# Mutating a helical minibinder against transcription factor E

One arginine of the target met the starting binder in three ways at once: it formed a salt bridge, donated a hydrogen bond to the backbone and lay against an aromatic ring. The target was transcription factor E from a Thermoprotei archaeon, and the binder was an 83-residue helical miniprotein. Nothing here was measured; every structure and outcome is a computed prediction.

Target sequence: MIDRREVLVQVGGLVLGEVAKMILELLLRRGEMTDEELSSELNMPVNDVRRVLHKLFEMQLVRYRRVRDPKVGWYSYFWRVTDERPEIVLEQRKRKVVEKLKELLRYETENSFFACPQCRARYTYSEALSSMFQCPACGSYLEEYDNSKRVRALRELIERLASLKIE

Starting binder: MFIFSIIISFLIPIIIAIIKNSKGNKEKDEELQAELEKLLDIVLEELEELSRKGPPTDEEFLEALEQVEIAFLLMLEIRKRSK

That arginine, R150, bordered a helical surface rich in leucines and edged with charges, which the binder covered with helices 2 and 3. All mutations below are in the binder, and residues numbered above 83 always belong to the target. Each step was made on the parent, the best design up to that point, and compared with it.

## Step 1: F61→Q + V68→I

F61→Q + V68→I was predicted to destabilize the complex, and the parent was kept. On helix 3, F61 had rested against target R150 and L154, while V68 only grazed V97 and L157. The variant could not be placed reliably on the target. Trading a ring for a polar amide may have cost useful packing, but the two mutations were not tested separately.

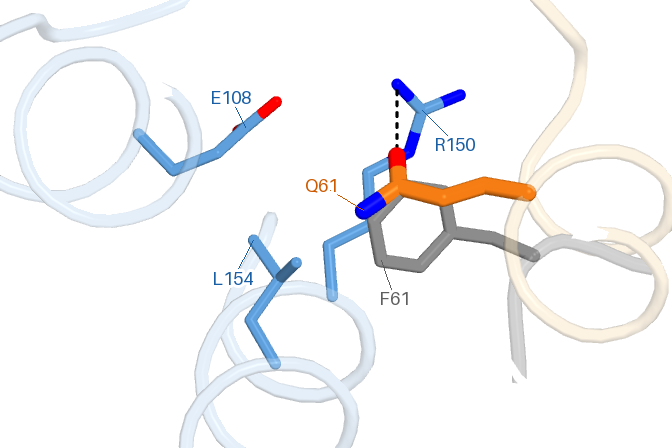
F61→Q beside target E108, R150 and L154, with the old side chain gray, the new one orange and target residues blue. Only one of the repeated predictions is pictured each time, with dashes for its possible hydrogen bonds; some don't hold up in repeat predictions, and the text doesn't count them.

## Step 2: L44→T + P56→I

L44→T + P56→I gave a predicted gain and became the parent. On helix 2, L44 had lightly touched target V97 and K100, and threonine settled against K100. In the following loop, P56 had barely reached R150, whereas the backbone of I56 hydrogen-bonded to it. Binder F72 also picked up R93. Removing the proline ring may have freed the loop to adjust, although either mutation could have supplied the gain.

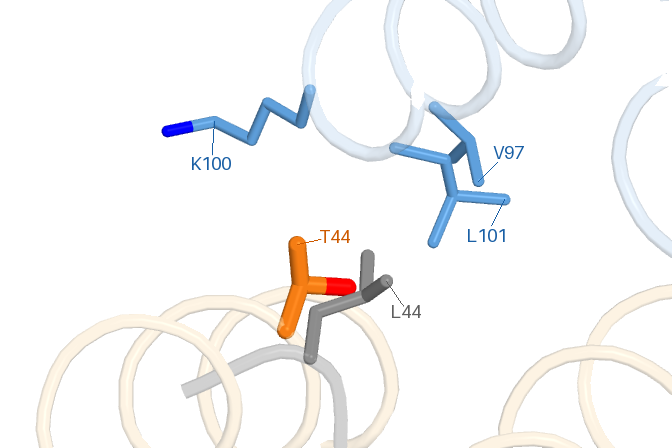
L44→T with target V97, K100 and L101.

## Step 3: R79→Y

R79→Y was predicted to stabilize the complex and was carried forward. In the parent, this arginine near the end of helix 3 contacted only target P86. Tyrosine spread across P86, E87, L90, I166 and E167, hydrogen-bonding to E87 and to the backbone of E167. A broad ring with a polar tip seemed well suited to this mixed patch, even though binder F72 and L76 lost contact with L90.

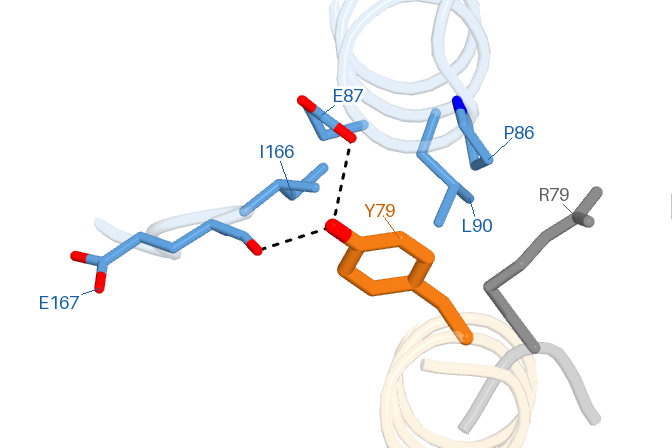
R79→Y among target P86, E87, L90, I166 and E167.

## Step 4: L62→V + E69→G + F72→W + K83→E

A large predicted loss followed L62→V + E69→G + F72→W + K83→E, and the set was dropped. L62 had only brushed the target, but E69 had lain on L157 and paired with R160. F72 had contacted K94, L161 and L164, and K83 had bonded to the E167 backbone. No dependable pose emerged for the variant. Glycine removed a salt-bridging group and may have loosened helix 3, tryptophan may have been too bulky, and glutamate may have repelled E167. Their shares of the loss remained unknown.

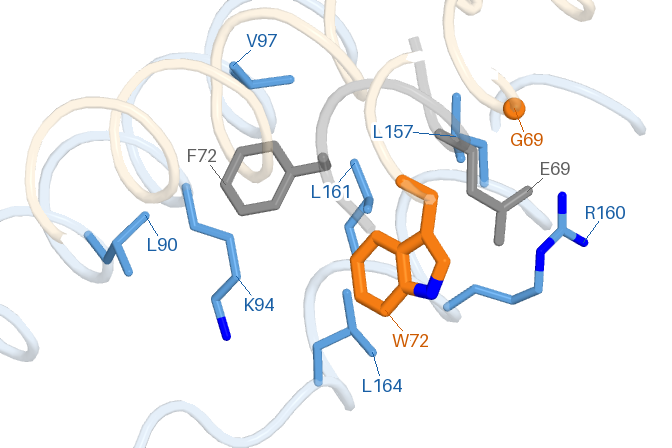
F72→W + E69→G, laid onto the parent's pose, near target L90, K94, L157, R160, L161 and L164.

## Step 5: L65→H

L65→H alone was predicted to destabilize the complex severely, so leucine stayed. From helix 3, L65 had nestled against target A153, L154 and L157, an entirely nonpolar patch. With histidine, the model found no convincing arrangement of the two chains. The flat, polar ring probably fitted poorly among side chains that offered it no hydrogen bonds.

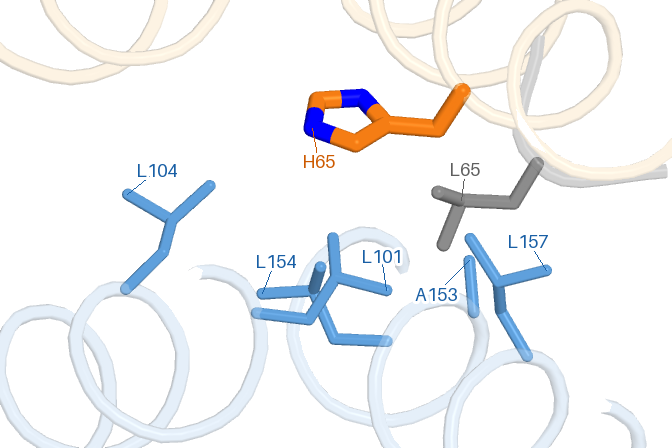
L65→H with target L101, L104, A153, L154 and L157.

## Step 6: E37→D + F61→Y

E37→D + F61→Y left predicted stability about level, and the parent stood. The shorter acid on helix 2 retained both the packing and the salt bridge with target R93. Tyrosine lay against R150 and L154 as phenylalanine had. The pose shifted, but these conservative mutations preserved the same local chemistry.

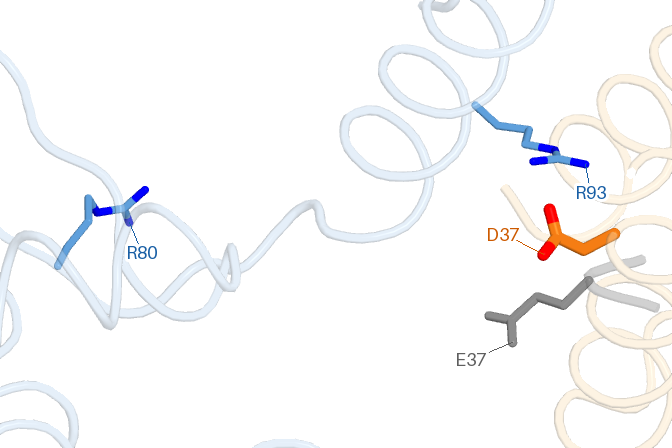
E37→D near target residues R80 and R93.

## Step 7: T44→L + F61→Y + A71→L + Y79→R

T44→L + F61→Y + A71→L + Y79→R produced a predicted gain, and all four were adopted. The restored L44 reached target V97 as well as K100. Y61 kept R150 but not L154, and position 71 made no lasting target contact before or after. R79 gave up P86 and I166 while forming a salt bridge with E87.

Elsewhere, binder L62, V68 and F72 gained contacts with A153, L157 and I166, respectively, and K83 lost its bond to E167. The added nonpolar packing may have outweighed the losses, but no single mutation could be credited.

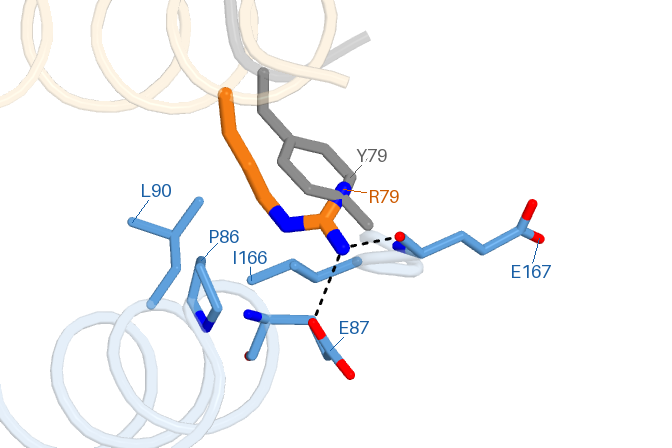
Y79→R with target P86, E87, L90, I166 and E167.

## Step 8: E37→D + R79→Y

The pair E37→D + R79→Y was predicted to stabilize the complex and gave the next parent. E37 had by then nearly lost touch with target R93, whereas D37 engaged it through a salt bridge and its own backbone. Y79 gave up the E87 salt bridge but recovered P86 and I166. Binder K83 regained its bond to E167, while L44, E48 and V68 each shed some packing. Tyrosine was a plausible contributor, having helped on its own in step 3.

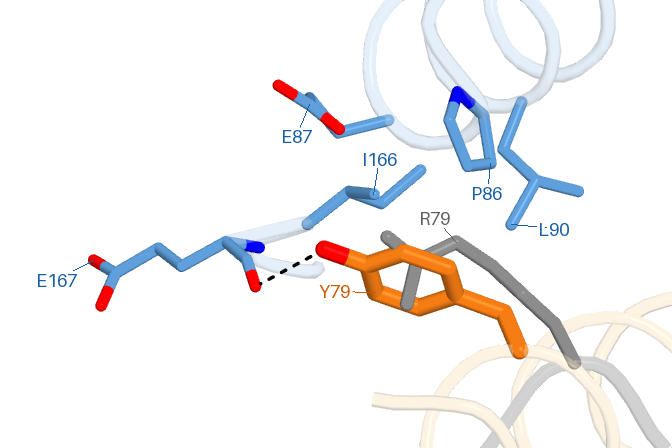
R79→Y beside target P86, E87, L90, I166 and E167.

## Step 9: L65→Y

L65→Y brought a large predicted loss and was discarded. Tyrosine still touched target A153, L154 and L157, but neighboring binder Y61 lost L154. New packing of L44 on K100 and E69 on R160 did not compensate. Together with step 5, this suggested that the patch preferred an aliphatic side chain to a ring bearing polar atoms. Touching the same residues did not guarantee an equally good fit.

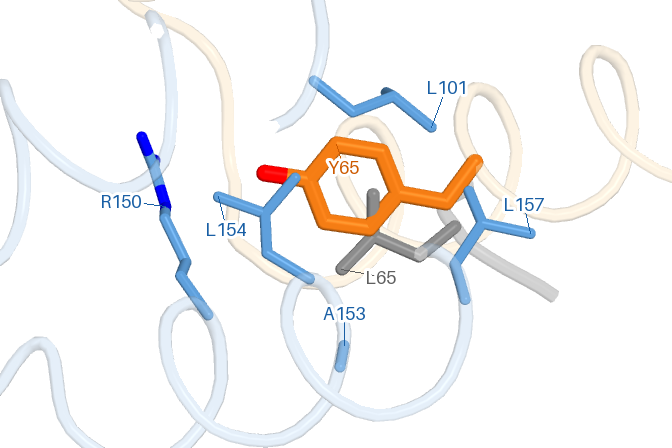
L65→Y among target L101, R150, A153, L154 and L157.

## Step 10: I6→S

With I6→S, predicted stability was essentially unchanged, and the mutation was not kept. Neither side chain at this helix 1 position made steady contact with the target, which probably explained the indifference. Binder L44 and E48 gained packing against K100 and L104, respectively, without evident benefit.

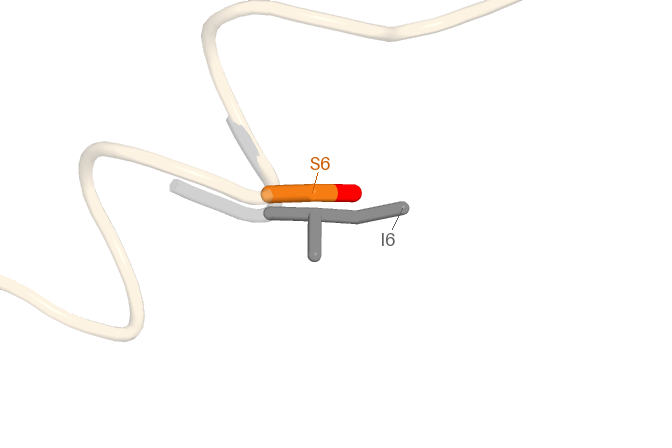
I6→S, with the old binder laid onto the new pose and no target residue close enough to draw.

## Step 11: M75→Q

M75→Q yielded a predicted gain and entered the parent. On helix 3, methionine had leaned on target L90, while glutamine only skimmed L90 and R93. Binder L44 gained K100, but F72 and L76 lost I166. These contacts did not explain the gain, though an amide might be more comfortable than methionine beside the charged R93.

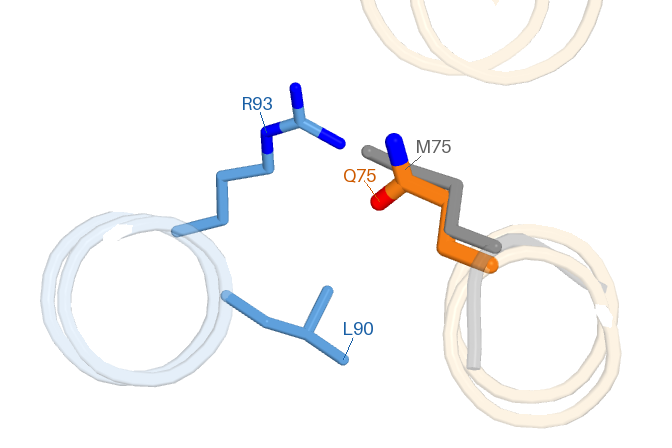
M75→Q next to target L90 and R93.

## Step 12: D37→Y + L44→Y + R52→H + Q75→A

D37→Y + L44→Y + R52→H + Q75→A was predicted to destabilize the complex greatly, leaving the parent in place. Y37 contacted target L90 and R93 and bonded to R93 through its backbone, but the salt bridge was gone. Y44 kept V97 and K100, H52 kept Y107, and A75 scarcely reached L90. The pose moved, and binder F72 and L73 lost R93 and L164, respectively. The added bulk on helix 2 may have displaced the binder.

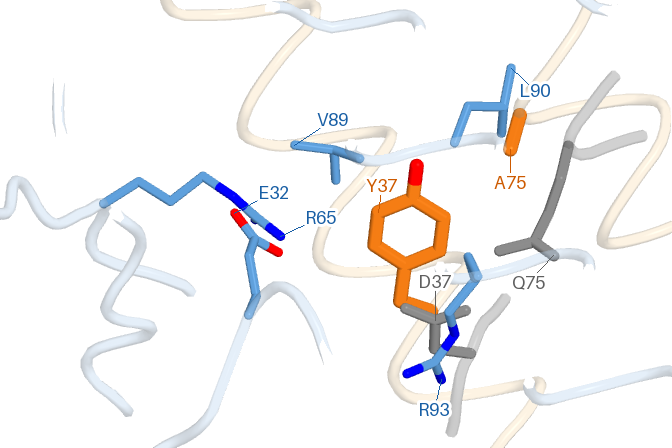
D37→Y + Q75→A with target residues including V89, L90 and R93.

## Step 13: E30→N + V68→F

The result of E30→N + V68→F was a large predicted loss, and neither was retained. On helix 2, position 30 lost only a faint contact with the target's R80. F68 pressed on target V97, which valine had merely grazed. Around it, binder L47 lost L104, Y61 lost L154, F72 exchanged L90 for L161, and L76 gained I166. The larger ring may have acted as a wedge in the interface, although it was not tested alone.

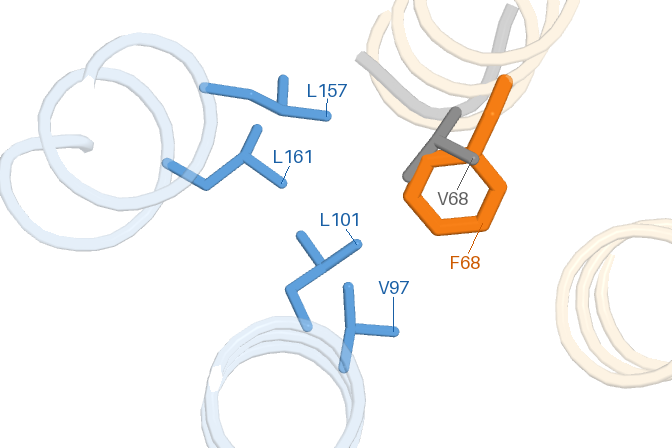
V68→F with target V97, L101, L157 and L161.

## Step 14: D37→N + L40→I + Y61→K + E69→K

D37→N + L40→I + Y61→K + E69→K was predicted to destabilize the complex sharply and was set aside. In the parent, D37 and E69 had paired with target R93 and R160, Y61 had covered R150 and L154, and L40 had brushed V97. The variant had no trustworthy pose. Removing both acids while placing lysines near R150 and R160 probably turned attraction into repulsion along this basic surface.

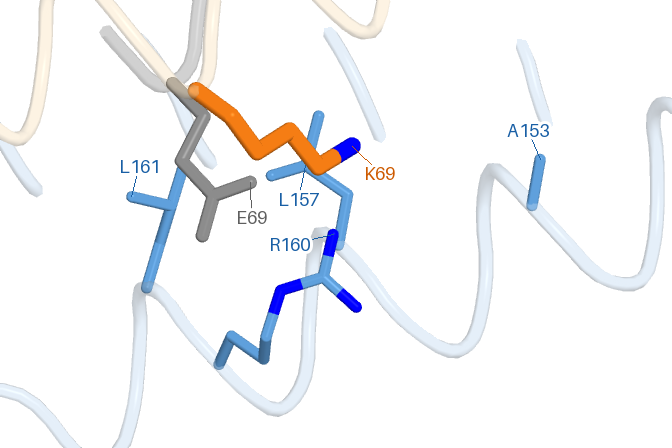
E69→K, laid onto the parent's pose, near target A153, L157, R160 and L161.

## Step 15: D37→Q + L50→M

D37→Q + L50→M registered a predicted gain and was kept. Q37 stayed against target R93 without a salt bridge, so that charge pair appeared dispensable. On helix 2, M50 just reached R150, where leucine had made no steady contact. Binder I56 traded its bond to R150 for packing and a backbone-to-backbone hydrogen bond with R120, on a target strand. S51 gained Y107, while Y61 lost L154 and L62 lost A153. The gain may have come indirectly, through the loop's new contacts.

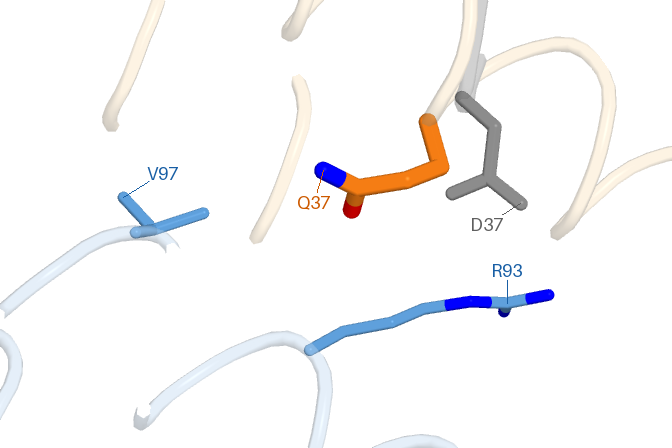
D37→Q beside target R93 and V97.

## The resulting design

Step 15 gave the best design overall, with a confidently modelled interface and a large predicted gain over the start. It carried E37→Q + L50→M + P56→I + F61→Y + A71→L + M75→Q + R79→Y.

Final binder: MFIFSIIISFLIPIIIAIIKNSKGNKEKDEELQAELQKLLDIVLEELEEMSRKGPITDEEYLEALEQVEILFLLQLEIYKRSK

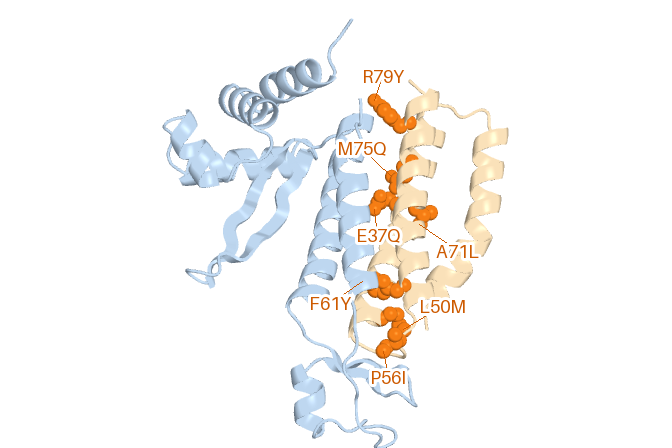
The whole final complex, with the target pale blue, the binder pale orange and side chains that differ from the start as orange spheres.

## What this target wants from a binder

The predictions favored a largely nonpolar face on helix 3. Leucine at 65, against target A153, L154 and L157, had the clearest support. It was accompanied by an aromatic ring at 61 against R150, a small valine at 68 and phenylalanine at 72 among L90, L164 and I166. At 79, tyrosine was favored for a patch offering both packing and a hydrogen bond to the E167 backbone, although arginine was tolerated. On helix 2, leucines 40, 44 and 47 covered the stretch from target V97 to L104.

Around that core, the favored design met target arginines with polar groups: D58 paired with R150, E69 paired with R160, and Q75 hydrogen-bonded to R93. Binder E48 paired with K100, position 37 accepted an acid or glutamine, and isoleucine at 56 offered its backbone to R120.

The predictions argued most directly against histidine or tyrosine at 65. With less certainty, because the mutations came in groups, they also disfavored larger rings at 44, 68 and 72, loss of the ring at 61 or the acid at 69, and lysines facing the target's arginines.